Changes to a minibinder against an exonuclease domain-containing protein

The target was an exonuclease domain-containing protein, possibly a single domain of it: MLPILLDIEASGFGRGSYPIEVGLARADGSTCAFLIQPLEEWTHWDPKAELLHGISRGRLHREGHPVIEVARWLNDELASAGIAYSDSWGYDNTWLSLLFHHAGMLPRFRLEALRRLLDESQLERWGAMKETIIRERGIQRHRAGEDARLLQLTYQRTRDAAGLA

The starting design was an 86-residue minibinder: SKKESERFEKFLKQLAELLREAAKFGQVYGAQNYLENFLAPRLSISQLKKAIKVFKEVKAKWGGEAARLLQVIIEAFEEVLKEKQQ

Computed backbone of the complex, before any changes:
């Protein structure tokens, strides 16, 4: 059973930043992601972050989903398992909380740090395995669904190598 | 303002009802994390005092697991208030 991975892309880092895309890698390995339409008061924008994720503010306004729809979707997806894991927990927890705050909803799931699932062998192999998967699959980084799946695959392959005993 | 205070009170009551619903399903950790680690630290002293008052009034009408959970939230908000007043 694979851990469910949650990843968030944001307008940037720091004060006033907000989520712009949320993605899941589900327990079965399938992925789903949604762009998030910025609220009028969400005015932070870091051009360096845009260079990484490739998502313009204009595209977010045209194609993004309302915060309430995204929060509802996350609860619908995650309430049964009750837990999702994230690589950058501190940032993702803050961005997730901001999303639910403006949606007027409460999370029905727990967000945990992915590193809590990793033993020392997985940590030692993590960087090299992640780079191998990026190369093998031609992963285009900095999109929430693809990054969530990359993390899940890295977990799986580092665990399976250790677990073969 | 009076209108902002009334909107904030309505928001707090809505959050309390959502917390009550979460308690029914045993899916409370995410809600606690949001309330304790995101919302409470971002409230002003005035807002914290109002939230504590509203949550106590709401709790008085509840029982069981939901009341216990709301009491935990009240205590977390009281701790944040004390820290901000120092």

All the structures and binding effects described here were predicted by computation, and none was measured.

The first mutant was G30I/F38I, both in the binder's second helix. G30 had grazed target P107 and F109, while F38 had rested against target S97, L98 and H101. With these changes, recognition of the target was predicted to deteriorate sharply. No reliable bound arrangement emerged. Crowding at position 30 or loss of the aromatic ring at 38 could have been responsible, and the starting design remained the current lead.

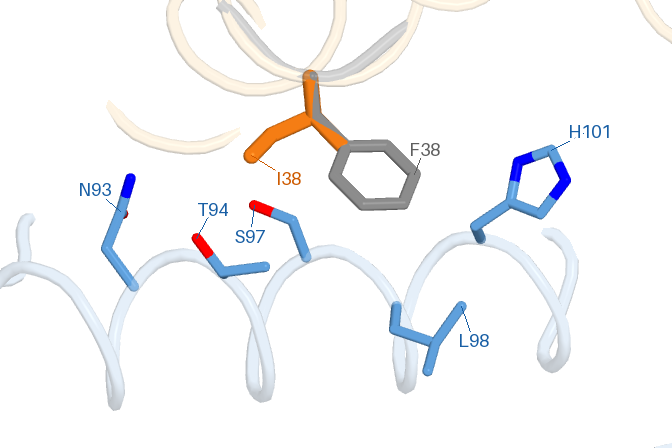
F38I is overlaid on the earlier pose, with the old side chain gray, the new one orange, and target residues including S97, L98 and H101 blue. Throughout, dashed lines are the polar contacts of just the one model drawn; the description keeps to bonds found in a majority of the models.

Q27Y/Y34G altered the same helix. Q27 had hydrogen-bonded to target R108 and the backbone of target A79. Y34 had lain across target S97, H101 and L106, with a hydrogen bond to H101. Modelling suggested far poorer binding. The mutant could not be placed with any certainty, perhaps because glycine removed a broad contact surface while tyrosine could not reproduce glutamine's bonds.

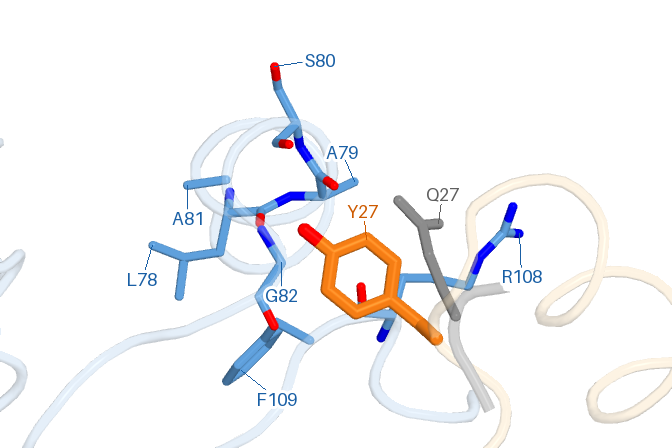
Q27Y is overlaid on the earlier pose near target A79, S80 and R108.

In A31V/F38S, the original alanine had sat against target L106 and the phenylalanine against the target helix bearing H101. This mutant seemed, computationally, to bind much less strongly than the current lead. Its position was unresolved. Serine probably gave up nonpolar contact, and branched valine may have fitted poorly, but the two effects could not be separated.

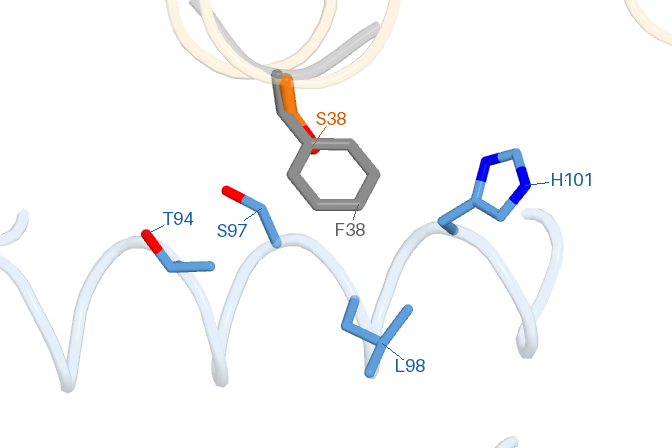
F38S is overlaid on the earlier pose beside target T94, S97, L98 and H101.

L19E changed a leucine in the binder's first helix that had only brushed target L106. Recognition was expected to fall steeply as a result. No dependable complex was obtained. So light a contact hardly explained this, although a charge among nonpolar side chains might have disturbed the interface or the binder's own core.

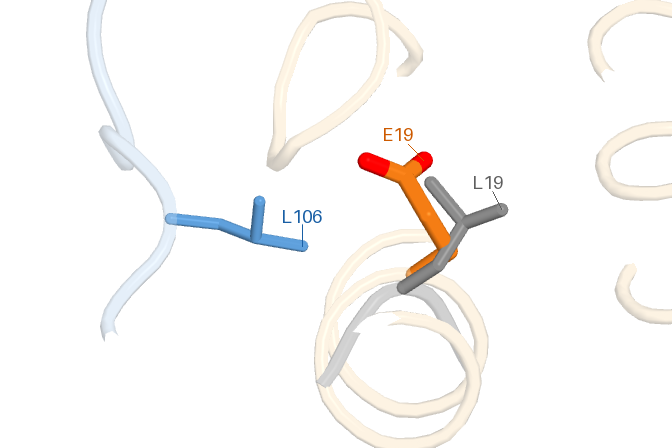
L19E is overlaid on the earlier pose beside target L106.

E21H/A31V combined a change in a binder loop, where E21 had just reached target R108, with another at the alanine facing target L106. The calculations suggested much weaker binding. The new contacts could not be established. Two unsuccessful mutants now shared A31V, which cast suspicion on valine without isolating it.

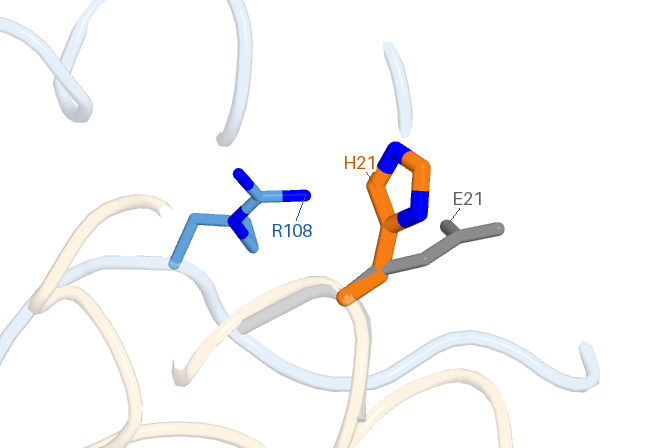
E21H is overlaid on the earlier pose beside target R108.

Y29E/Y34F replaced two tyrosines of the binder's second helix. Y29 had leaned on target R110, and Y34 had hydrogen-bonded to target H101. The mutant appeared in the model to bind far less strongly than the current lead. It had no well-defined placement. Phenylalanine lacked the hydroxyl for that bond, a plausible cause, though glutamate could also have contributed.

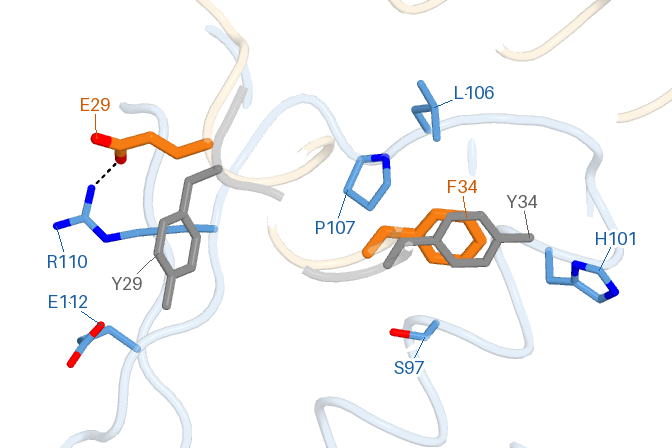
Y29E/Y34F is shown with target residues including H101, L106 and R110.

L39Y put an aromatic ring in the binder's second helix, where leucine had made marginal contact with target H101. Recognition was predicted to deteriorate greatly. Y39 did settle against H101, but binder F11 lost its contact there and binder L18 lost target M105. The larger side chain apparently gained its contact at its neighbours' expense.

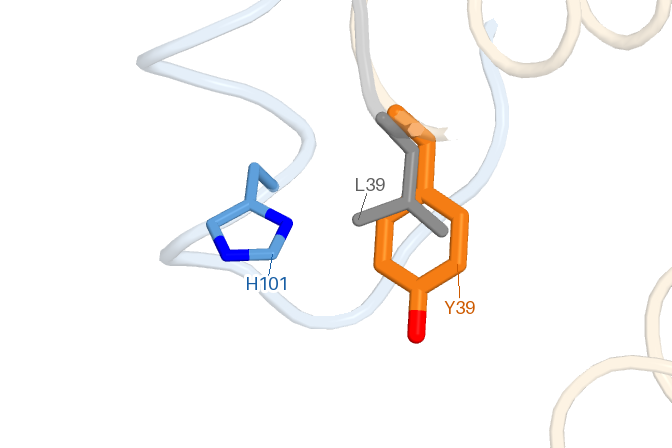
L39Y is shown beside target H101.

Q14S/V72Q changed the binder's first and fourth helices, at residues with no persistent target contact. Modelling suggested better binding, and this mutant became the current lead. Neither new residue touched the target steadily, so the contacts did not explain the gain. Both changes were carried forward.

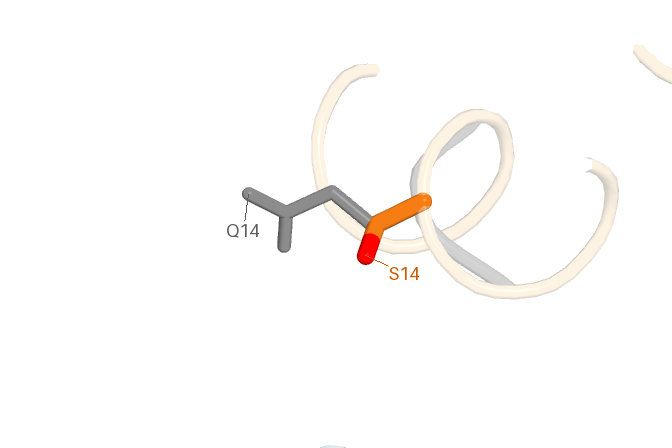
Q14S is shown with no target residue close enough to draw.

F11Y added a hydroxyl to a ring in the binder's first helix that had rested on target H101. By prediction, the mutant bound less strongly than the current lead. Y11 only skimmed H101, although binder L35 gained contact with target L106. The hydroxyl may have been hard to accommodate without shifting the ring.

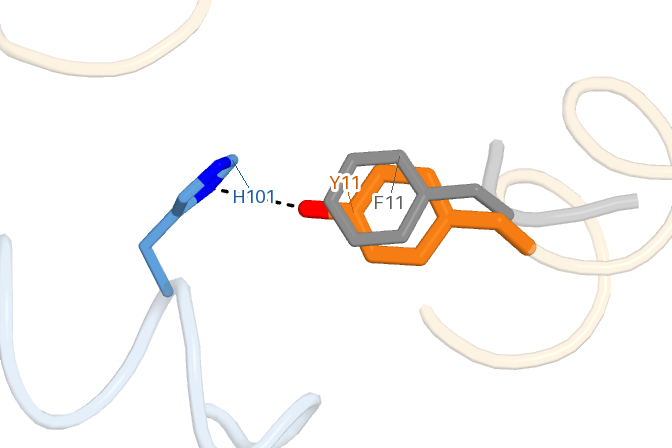
F11Y is shown beside target H101.

G30A added a methyl group where the binder's glycine had lightly touched target P107 and F109. With it, recognition was expected to worsen severely. No trustworthy bound structure resulted. Together with the earlier mutant containing G30I, this suggested that the helix approached the target loop too closely to allow a side chain.

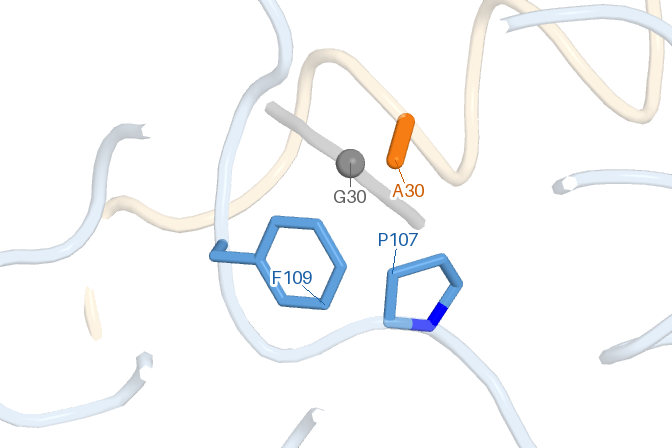
G30A is shown with target P107 and F109.

Next came Q27D/A31L. In the current lead, Q27 had bonded to the backbone of target A79 and lain along target R108, while A31 had met target L106. The calculations pointed to far poorer binding. The complex was left undetermined. Aspartate, shorter and without an amide donor, may have lost the backbone bond, and leucine may have been too bulky.

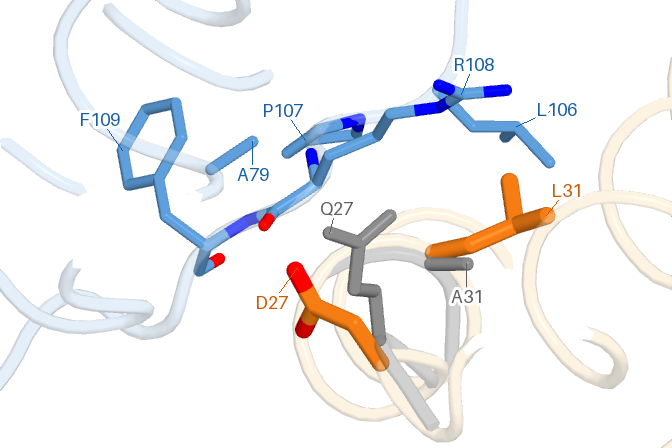
Q27D/A31L is overlaid on the earlier pose near target A79, L106 and R108.

A31F/N33L changed the alanine against target L106 and a second-helix asparagine that had hydrogen-bonded to target N93. The modelled mutant seemed to bind much more weakly than the current lead. It could not be positioned reliably. Leucine's side chain could not keep that bond, and phenylalanine probably needed more room than was available, so either could have mattered.

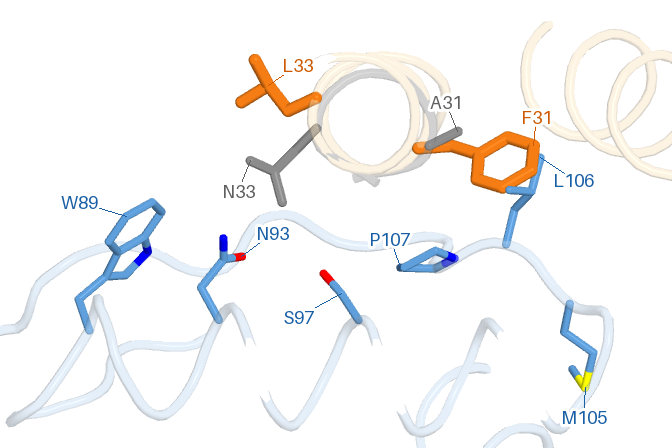
A31F/N33L is overlaid on the earlier pose near target N93, L106 and P107.

Y34F alone removed the hydroxyl from the binder tyrosine that had covered target S97, H101 and L106 and bonded to H101. Recognition was predicted to decline drastically. No convincing complex formed even though the ring remained, implying that the hydroxyl mattered, probably through its hydrogen bond. This change could thus have sufficed to explain Y29E/Y34F.

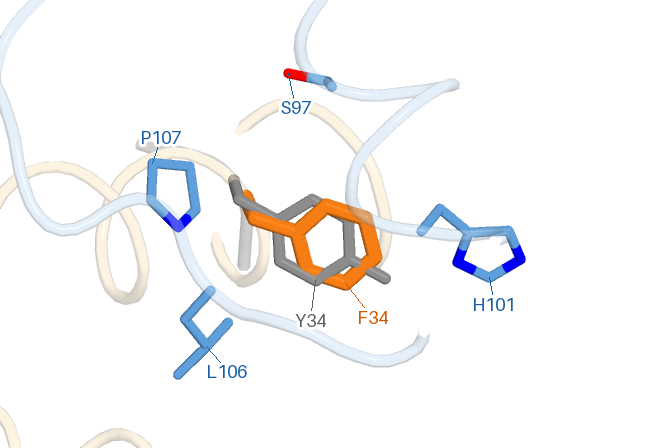
Y34F is overlaid on the earlier pose beside target S97, H101, L106 and P107.

L18Y/Q27R replaced the first-helix leucine lying on target M105 and L106, and the glutamine engaging target A79 and R108. Modelling suggested much poorer binding. Y18 kept the leucine's partners, while R27 bonded to the backbones of target A79 and S80 and touched target G82, but no longer R108. Repulsion between the arginines or tyrosine's bulk might have outweighed the new bond.

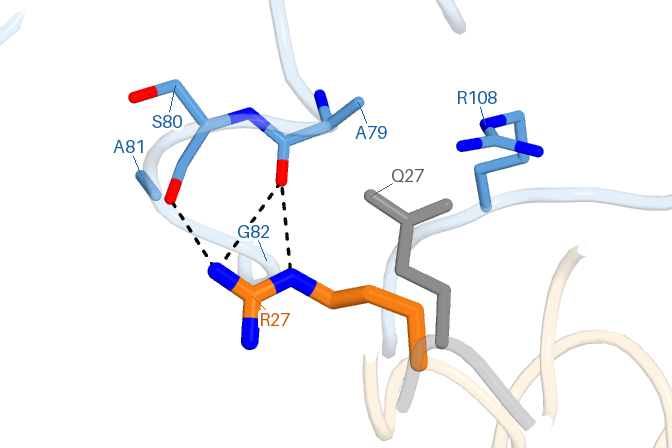
Q27R is shown with target residues including A79, S80, G82 and R108.

Y29E/G30A changed binder neighbours, the first of which had contacted target R110 and the second, faintly, target P107 and F109. The mutant appeared by computation to bind far less strongly than the current lead. Its placement stayed uncertain. G30A alone had done similar harm, so this revealed little about glutamate near R110.

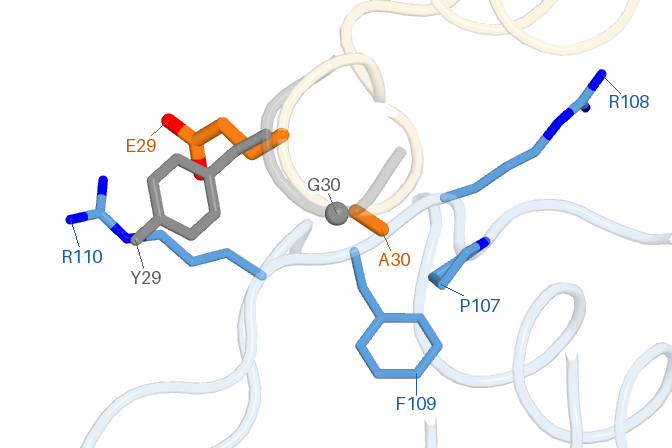
Y29E/G30A is overlaid on the earlier pose near target P107, F109 and R110.

F11Y/A31Y introduced tyrosines where the binder had touched target H101 and L106, respectively. Recognition was expected to deteriorate markedly. No credible arrangement was found, whereas F11Y alone had kept one and cost less. The additional damage therefore pointed to A31Y, probably through crowding against the target loop.

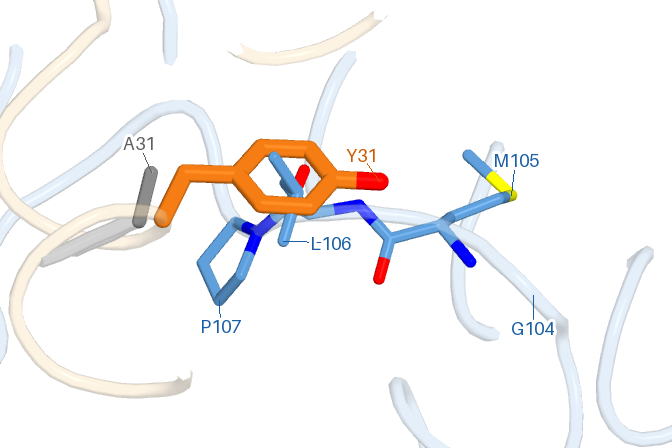
A31Y is overlaid on the earlier pose beside target G104, M105, L106 and P107.

E21P/Y29A replaced the loop glutamate that had grazed target R108 and the tyrosine that had leaned on target R110. The calculations suggested better binding, and both changes joined the current lead. P21 had no lasting target contact, and A29 still met R110. Binder L19 and L35 now pressed on target L106, and binder Y34 on target P107. Proline may have stiffened the loop, or alanine may have allowed closer seating, but neither was tested alone.

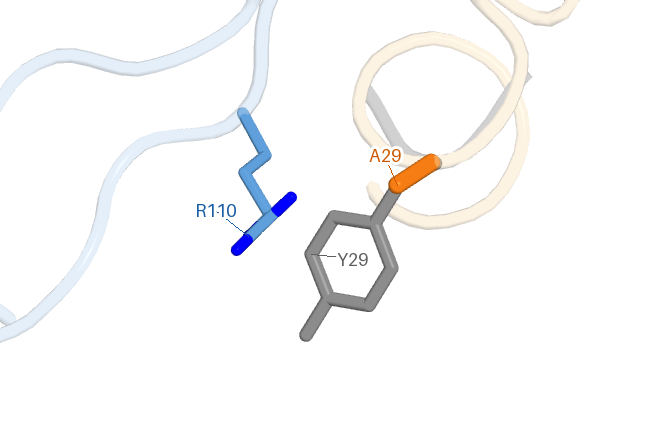
Y29A is shown beside target R110.

L18Q put an amide where the binder's leucine had lain against target M105 and L106. The mutant was predicted to bind more strongly than the current lead and replaced it. Q18 kept both contacts and added hydrogen bonds to the backbones of target G104 and L106, while binder K24 gained one to the backbone of target S80. Glutamine probably suited this loop because its methylene groups preserved packing while its amide satisfied exposed backbone groups.

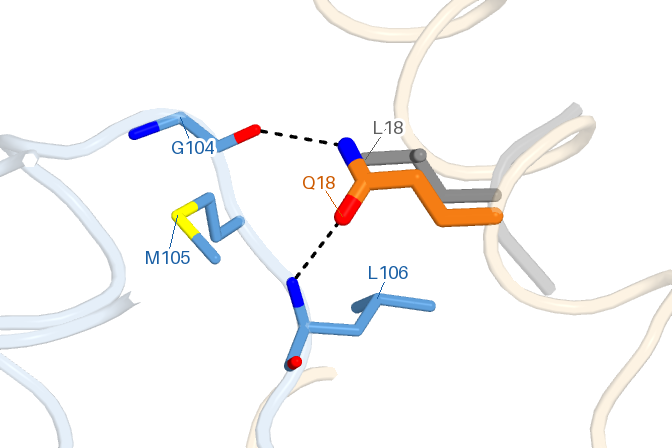
L18Q is shown with target G104, M105 and L106.

The best design overall carried Q14S/L18Q/E21P/Y29A/V72Q and was predicted to bind far better than the start, with a confidently modelled interface: SKKESERFEKFLKSLAEQLRPAAKFGQVAGAQNYLENFLAPRLSISQLKKAIKVFKEVKAKWGGEAARLLQQIIEAFEEVLKEKQQ

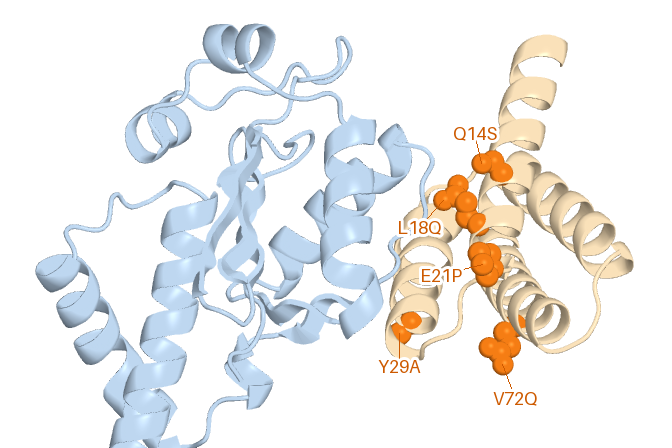
The final complex is shown with the target pale blue, the binder pale orange and the side chains that differ from the start as orange spheres.

Taken together, the predictions favored a binder whose second helix lay close against the target loop from G104 to F109. Binder L15, Q18, L19, A31, Y34 and L35 gathered around target L106, providing mostly nonpolar contact. Binder F11, Y34 and F38 set aromatic rings against target H101, with phenylalanine preferred over tyrosine at 11 and the reverse at 34. The closest approach seemed to need glycine at binder position 30 and alanine at 31, whose backbone bonded to that of target P107.

Around this centre, the predictions favored hydrogen bonds, many to the target's backbone. Glutamine at binder position 18 had the most direct support. The final model also paired binder K24 with target S80, binder G26 with target R110, binder Q27 with target A79 and R108, and binder N33 with target N93. Binder F25 and A29 rested on R110, so position 29 did not require a large ring.

The predictions argued against enlarging binder positions 30 or 31, placing glutamate at 19, putting tyrosine at 11 or 39, or removing the hydroxyl at 34. They also favored keeping binder Q27, N33 and F38, though less conclusively, because these were only ever changed alongside another residue.